Side-chain substitutions in a minibinder against RNA 2',3'-cyclic phosphodiesterase

The surface covered by this binder consisted of an exposed β-strand edge, the loops beside it and parts of nearby helices. It belonged to an RNA 2',3'-cyclic phosphodiesterase from Eubacteriales, and the binder was a 68-residue miniprotein. None of the designs was made or assayed, so all structures and binding effects are predictions.

Target sequence: MRIFIGVDLPESLKSDIFQLEQKIQEQSNKGNWKPADSFHITLRFLGEIEETEVKSIAEGLRSEIKGFKPFSLNLKGGGTFDAKGEEQSNIRVLWLGVDGDLKALNRLYFQTECVLDALCYPRDHREYTPHITLGQSIKLKGGLNTLAPYFKTLNSSFEVTAVTIFISEVVSGKRSYRPIERIEF

Starting binder: MRFYREVYLRRISLEEFRRIKREASERPDLQIKTLPSPEPGYLIVVIGDRAYHVRNGDVEEFRLVPLQ

Co-folded model of the target and the binder:
Amino acid sequence: MRIFIGVDLPESLKSDIFQLEQKIQEQSNKGNWKPADSFHITLRFLGEIEETEVKSIAEGLRSEIKGFKPFSLNLKGGGTFDAKGEEQSNIRVLWLGVDGDLKALNRLYFQTECVLDALCYPRDHREYTPHITLGQSIKLKGGLNTLAPYFKTLNSSFEVTAVTIFISEVVSGKRSYRPIERIEF
Amino acid sequence: MRFYREVYLRRISLEEFRRIKREASERPDLQIKTLPSPEPGYLIVVIGDRAYHVRNGDVEEFRLVPLQ
């Protein structure tokens, strides 16, 4: 099973993000854009693991985050990973940023990594950058800075109350993300 | 970013900044983040614990210091 651990988003927020994504698509010549039901904040991607390992991860998360207090985040800004070319118009990953109780989010990330370390999964040594991916392999019509106004249009707040294990699967030739475990705080 | 404040370090040449980016892109443990700005020609590029404010060929390097 191809899985990741993350924070799911409210449906109304996913709809708002999708409307913004569609406007940014109009400023683009090409891209692999996320469908509305796929928006999330990743904590850890795990790749291929066995179903019994998923159960162990879920039980470890349930124990580790028991009594974790709900906290608020809000959308704030955006950016890229690996923008290239003239005016930074060739983008590997385009994302929305988050703000709010970033200390709580960082603790949730750290506790998630602790569970995975105890289960002997290799640590990810990259600096954690919380974000919501909008799309990949994007070619903008203009430069990256033409997107700055769009990143100011959403600052909606939302409450984080759970950590979720998602399965990443191909359905009818398309990558789809489905919640398989929701671990409430 | 929201966990950090910027501490000014130095001004560097555009050539030196391009070298820093190239070296970082060869490191699998690093990500190069580019943040758009409303100001044309102004970008913020984040690599590890460094932020680079790139404006019209001028590059200022900052260290990202964790907030308590």

Each mutant was built on, and compared with, the best design so far, called the template. Substitutions always refer to the binder.

1. Lys21→Leu was predicted to weaken binding greatly. Lys21, in the binder's first helix, had no stable contact with the target, yet the mutant could not be placed on the target with confidence. The contacts did not explain this, and the starting design remained the template.

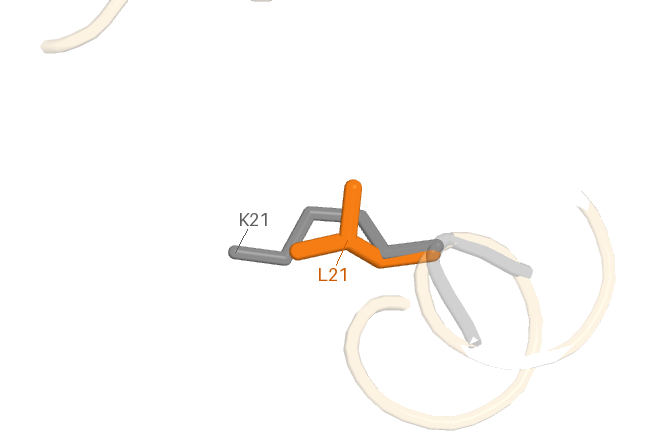
Lys21→Leu overlaid on the template's pose, with the old side chain gray, the new one orange and no target residue (blue in the close-ups) near enough to be drawn. These views use one predicted model apiece and draw its polar contacts as dashes; some don't hold up in repeat predictions, and the text doesn't count them.

2. Leu30→Val/Pro36→Ile was expected to enhance affinity greatly, and became the template. Loop position 30 had no lasting target contact before or after. In the second strand, Pro36 had rested on the target's Leu144 and Phe151. As the pose shifted, Ile36 kept both, added Gly78, Gly79 and Ala148, and formed a backbone hydrogen bond with Gly78. The binder's Met1 also reached the target's Leu102 and Asn106, while some backbone bonds elsewhere were lost. Unlike proline, isoleucine has an amide hydrogen for strand pairing, a plausible source of the gain, although neither substitution was tested alone.

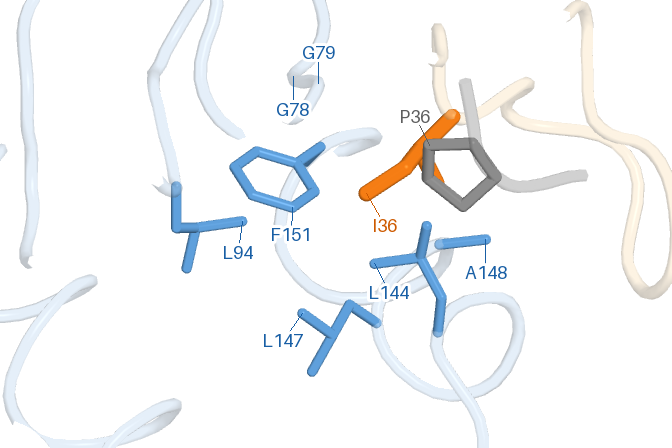
Pro36→Ile with the target's Gly78, Gly79, Leu94, Leu144, Leu147, Ala148 and Phe151.

3. Tyr4→Ala/Lys21→Leu left predicted affinity about the same and was not kept. Tyr4, in the first strand, had packed against and hydrogen-bonded to the target's Glu127, whereas alanine had no steady contact. In this template Lys21 bonded to the backbone of the target's Gly85, and leucine lay against Gln88 instead. The binder gained hydrogen bonds to Asp82 and Gln88 but lost backbone bonds to Asn106 and Glu127, so gains and losses may have cancelled.

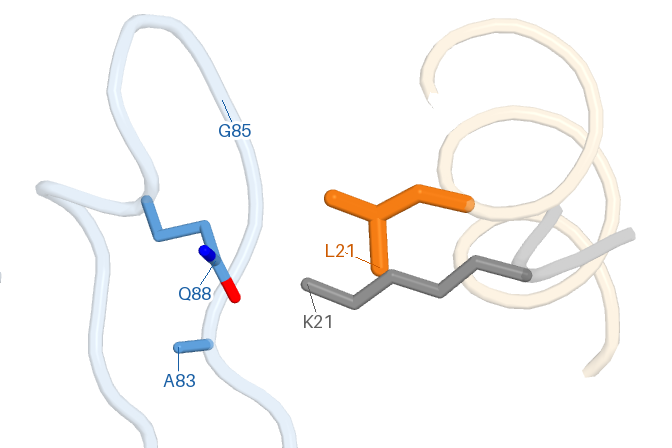
Lys21→Leu with the target's Ala83, Gly85 and Gln88.

4. Lys33→Gln/Thr34→His, in the second strand, was computed to be roughly neutral, so the template stood. Gln33 preserved lysine's contact with the target's Phe81 and its hydrogen bond to Thr129. His34 kept the backbone pairing with Thr80 but traded Leu144 for Ala83 and Gln88. The pose moved, adding bonds to the target's Asn145 and pulling the binder's Met1 from Leu102 and Asn106. The preserved pairing may explain why the two polar replacements were tolerated.

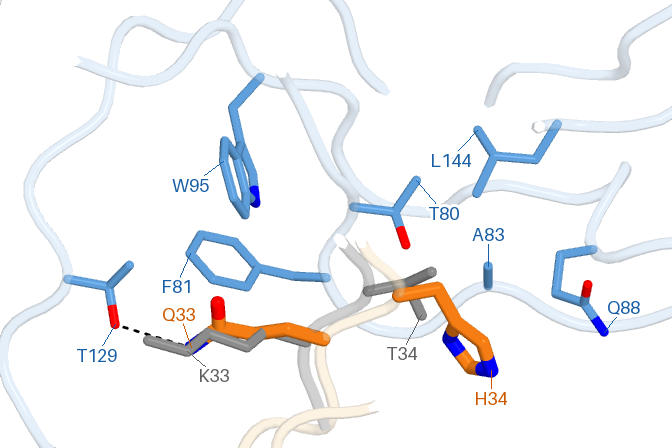
Lys33→Gln/Thr34→His with the target's Thr80, Phe81, Ala83, Gln88, Trp95, Thr129 and Leu144.

5. Lys21→Leu, made alone on the current template, was predicted to strengthen binding and was carried forward. Leucine again gave up the target's Gly85 to pack on Gln88. The binder's Thr34 gained a hydrogen bond to Gln88 and its Ile32 another to Asp82, although its Arg22 lost a salt bridge with Glu86. Since the same substitution was strongly unfavorable in mutant 1, its value apparently depended on the pose established by Leu30→Val/Pro36→Ile. Mutant 3 differed only by Ala4, which suggested that losing Tyr4 had offset the benefit there.

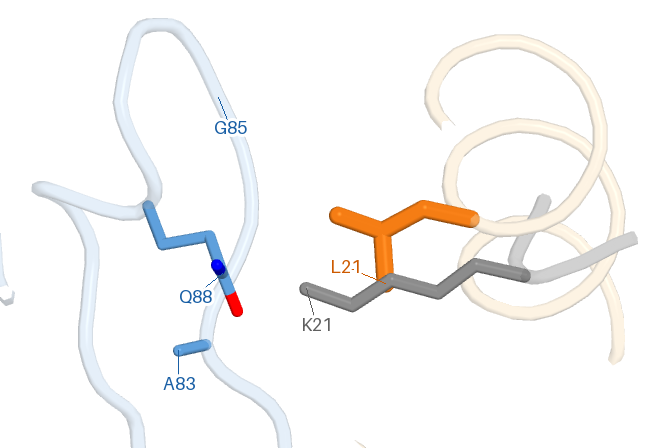
Lys21→Leu with the target's Ala83, Gly85 and Gln88.

6. Ile32→Val made no clear difference to the score and was not adopted. This loop residue held the target's Asp82 through main-chain hydrogen bonds, which valine retained. Removing a little side-chain bulk probably mattered little where the backbone made the contact.

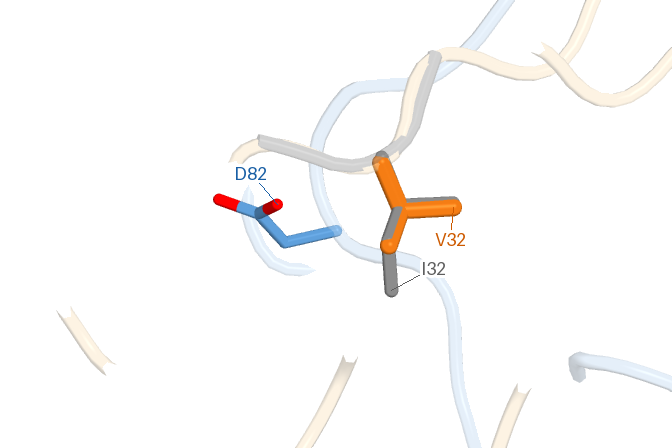
Ile32→Val with the target's Asp82.

7. With Gln31→Met, expected affinity was essentially unchanged, as was the template. Both side chains lay against the target's Phe81 from the loop before the second strand. Their similar length, more than their polarity, seemed to be what this contact required.

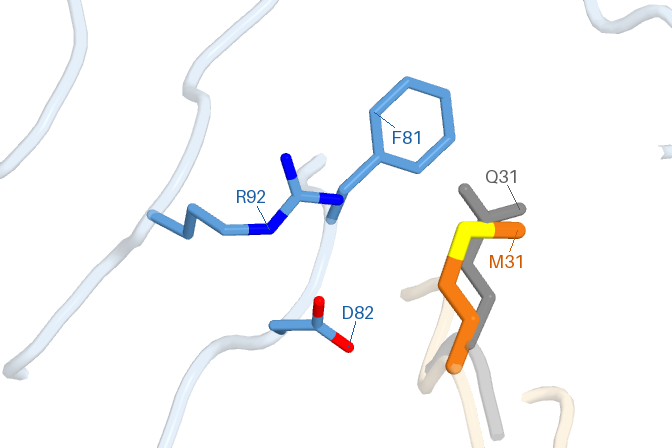
Gln31→Met with the target's Phe81, Asp82 and Arg92.

8. Val7→Glu/Lys33→Pro was computed to be highly unfavorable and was discarded. Val7, in the first strand, had no steady target contact, while Lys33 had packed on the target's Phe81, Trp95 and Thr129 and hydrogen-bonded to the last. No reliable pose emerged for the mutant. Proline could have distorted the pairing strand, or a charge at position 7 could have disturbed the binder's fold; the two effects could not be separated.

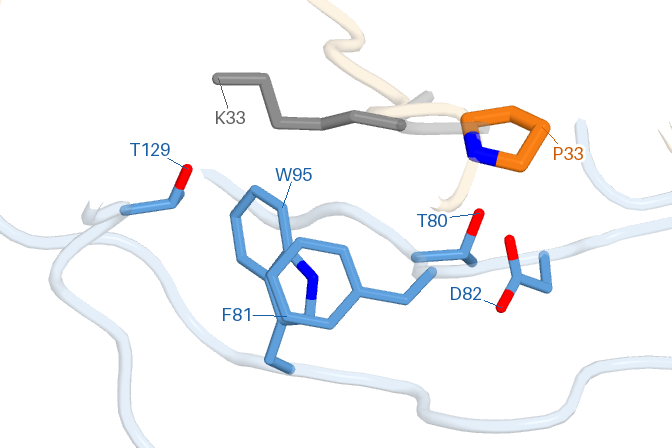
Lys33→Pro overlaid on the template's pose, with the target's Thr80, Phe81, Asp82, Trp95 and Thr129.

9. Met1→Gln/Phe3→Val, in the N-terminal loop, was inferior by the score and was not retained. Gln1 still reached the target's Asn106 and Pro130 but lost methionine's contacts with Leu102 and Tyr128. Val3 lost the contact that phenylalanine had made with Leu102. Uncovering this hydrophobic residue from both positions was a likely cost, though it could not be assigned to either substitution.

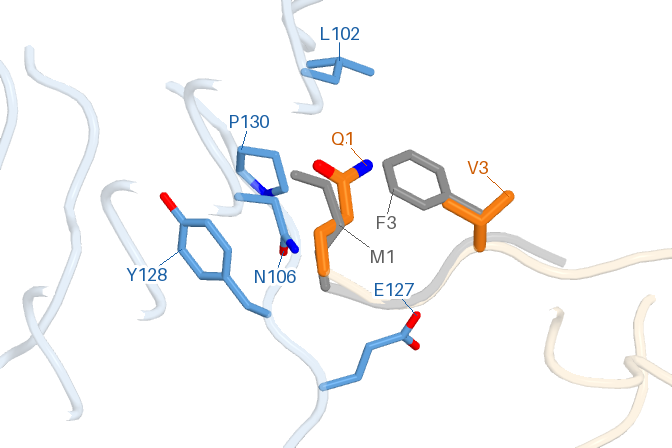
Met1→Gln/Phe3→Val with the target's Leu102, Asn106, Glu127, Tyr128 and Pro130.

10. Ile36→Val/Pro38→Met was expected to reduce affinity sharply, and the template was kept. Ile36 had paired with the target's Gly78 and packed among Gly79, Leu144, Leu147, Ala148 and Phe151, while Pro38, in the following loop, touched Lys152. The mutant settled in a different pose, with Val36 against the target's Tyr109, Arg123 and Asp124 and Met38 against His125. Valine may have filled the hydrophobic site less well, the loop may have needed proline's rigidity, or both.

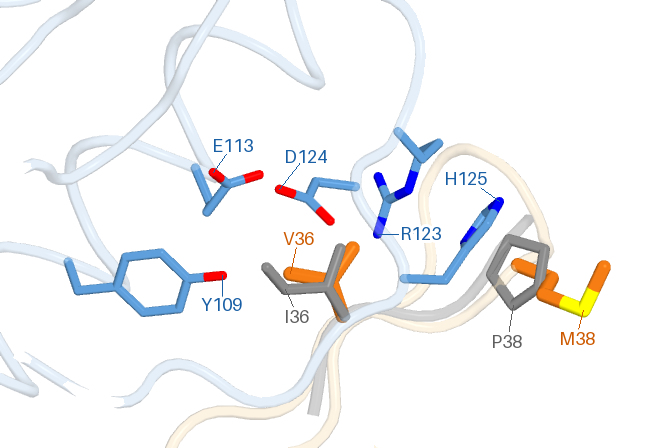
Ile36→Val/Pro38→Met with the old binder overlaid on the new pose, beside the target's Tyr109, Glu113, Arg123, Asp124 and His125.

11. Thr34→Tyr was predicted to weaken binding and was set aside. Tyrosine kept the backbone pairing with the target's Thr80 and packed on Asp82, Ala83 and Gln88, but lost threonine's hydrogen bond to Gln88 and its contact with Leu144. Bonds appeared to the target's Thr129 and Asn145, while the binder's N-terminus lost bonds to Asn106 and Glu127. Histidine had been tolerated with similar shifts in an earlier double mutant, so size alone was an uncertain explanation; the lost Gln88 bond may have contributed.

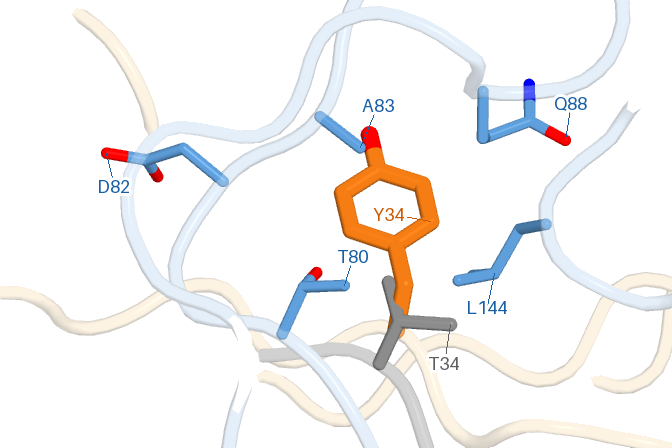
Thr34→Tyr with the target's Thr80, Asp82, Ala83, Gln88 and Leu144.

12. For Leu35→Ile, the computed effect was negligible and the template stayed. Leucine, in the second strand, had packed on the target's Trp95, whereas isoleucine only grazed Gly78 and Gly79. That particular contact with Trp95 therefore appeared dispensable.

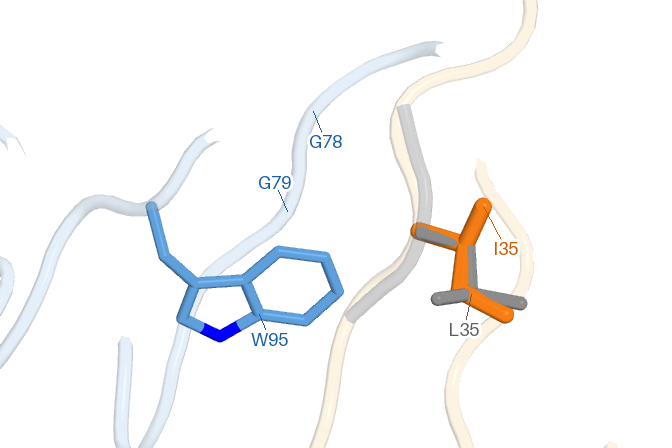
Leu35→Ile with the target's Gly78, Gly79 and Trp95.

13. Ser25→Ala was about level with the template by the score and did not replace it. Both small residues, in the first helix, touched the target's Lys84, suggesting that the hydroxyl added little. The binder's Met1 slipped off the target's Leu102 without an evident penalty.

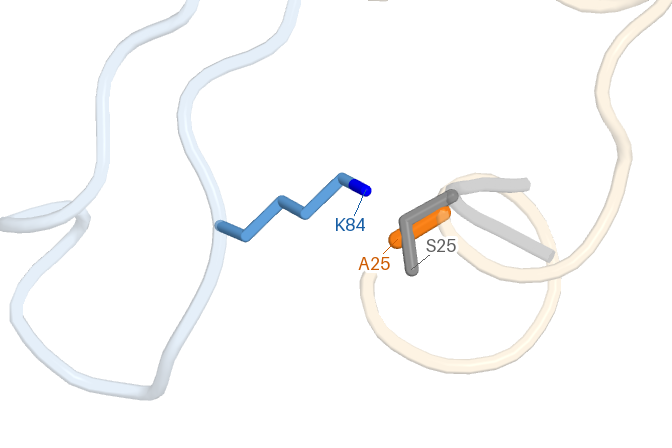
Ser25→Ala with the target's Lys84.

14. Arg2→Lys had little effect on predicted binding and was not carried forward. Arg2, in the N-terminal loop, had packed on the target's Glu127 and bonded to it through the backbone. Lysine kept the positive charge but made only glancing contact, so a close fit here seemed unnecessary.

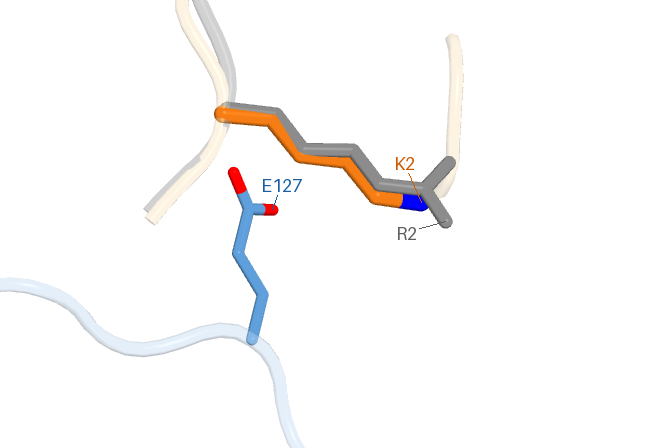
Arg2→Lys with the target's Glu127.

15. Leu43→Lys was computed to be unfavorable, leaving the template in place. From the third strand, leucine had covered the target's Leu144 and Asn145. Lysine kept Asn145 and hydrogen-bonded to Gln88 but left Leu144, and the binder's Ile36 lost touch with Leu147. The new polar bond apparently did not repay the lost hydrophobic packing.

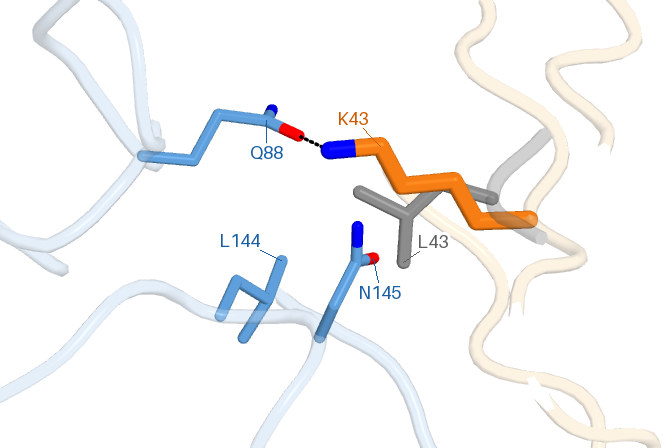
Leu43→Lys with the target's Gln88, Leu144 and Asn145.

16. Thr34→Leu was expected to reduce affinity severely and was dropped. Threonine had combined backbone pairing with the target's Thr80, a hydrogen bond to Gln88 and packing on Leu144; with leucine, no dependable pose was found. Leucine alone among the residues tried here lacked a polar group, and it also lacked threonine's strand-favoring β-branch. Either difference may have mattered.

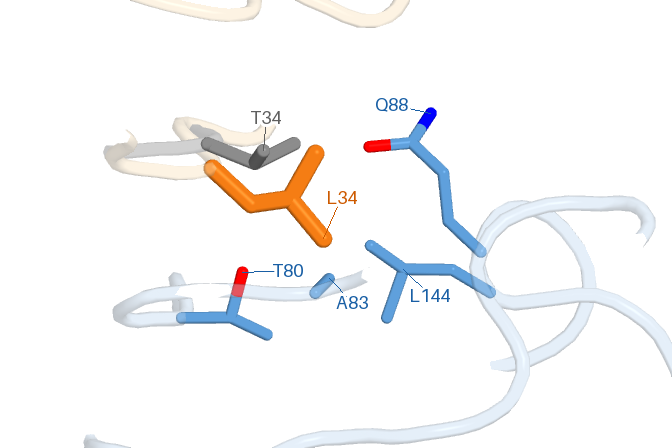
Thr34→Leu overlaid on the template's pose, with the target's Thr80, Ala83, Gln88 and Leu144.

The best design overall was mutant 5, carrying Lys21→Leu/Leu30→Val/Pro36→Ile. It was far superior to the starting binder by the score, and its interface was predicted with confidence.

Final binder: MRFYREVYLRRISLEEFRRILREASERPDVQIKTLISPEPGYLIVVIGDRAYHVRNGDVEEFRLVPLQ

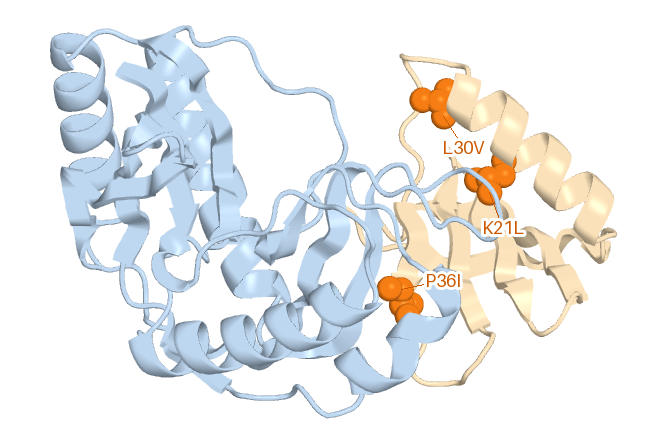
The final complex, with the target pale blue, the binder pale orange and the side chains that differ from the start shown as orange spheres.

Against this target, the predictions favored backbone pairing of binder residues 32, 34 and 36 with the target's Asp82, Thr80 and Gly78. They favored hydrophobic cover beside that strand, with Ile36 against Leu144, Leu147, Ala148 and Phe151, and Leu43 also on Leu144. Position 34 did best with small, polar threonine, and position 33 accepted lysine or glutamine, each able to hydrogen-bond to Thr129. Leu21 against Gln88 was favorable only once Val30 and Ile36 were present. At the N-terminus, the predictions favored nonpolar Met1 and Phe3 over the target's Leu102, and Tyr4 against Glu127. Positions 2, 25, 31, 32 and 35 tolerated the modest changes tried.

The predictions argued against leucine or tyrosine at position 34 and against lysine at 43. They also disfavored the pairs Val7→Glu/Lys33→Pro, Ile36→Val/Pro38→Met and Met1→Gln/Phe3→Val, which suggested avoiding proline in the pairing strand and preserving nonpolar bulk over the target's hydrophobic patches.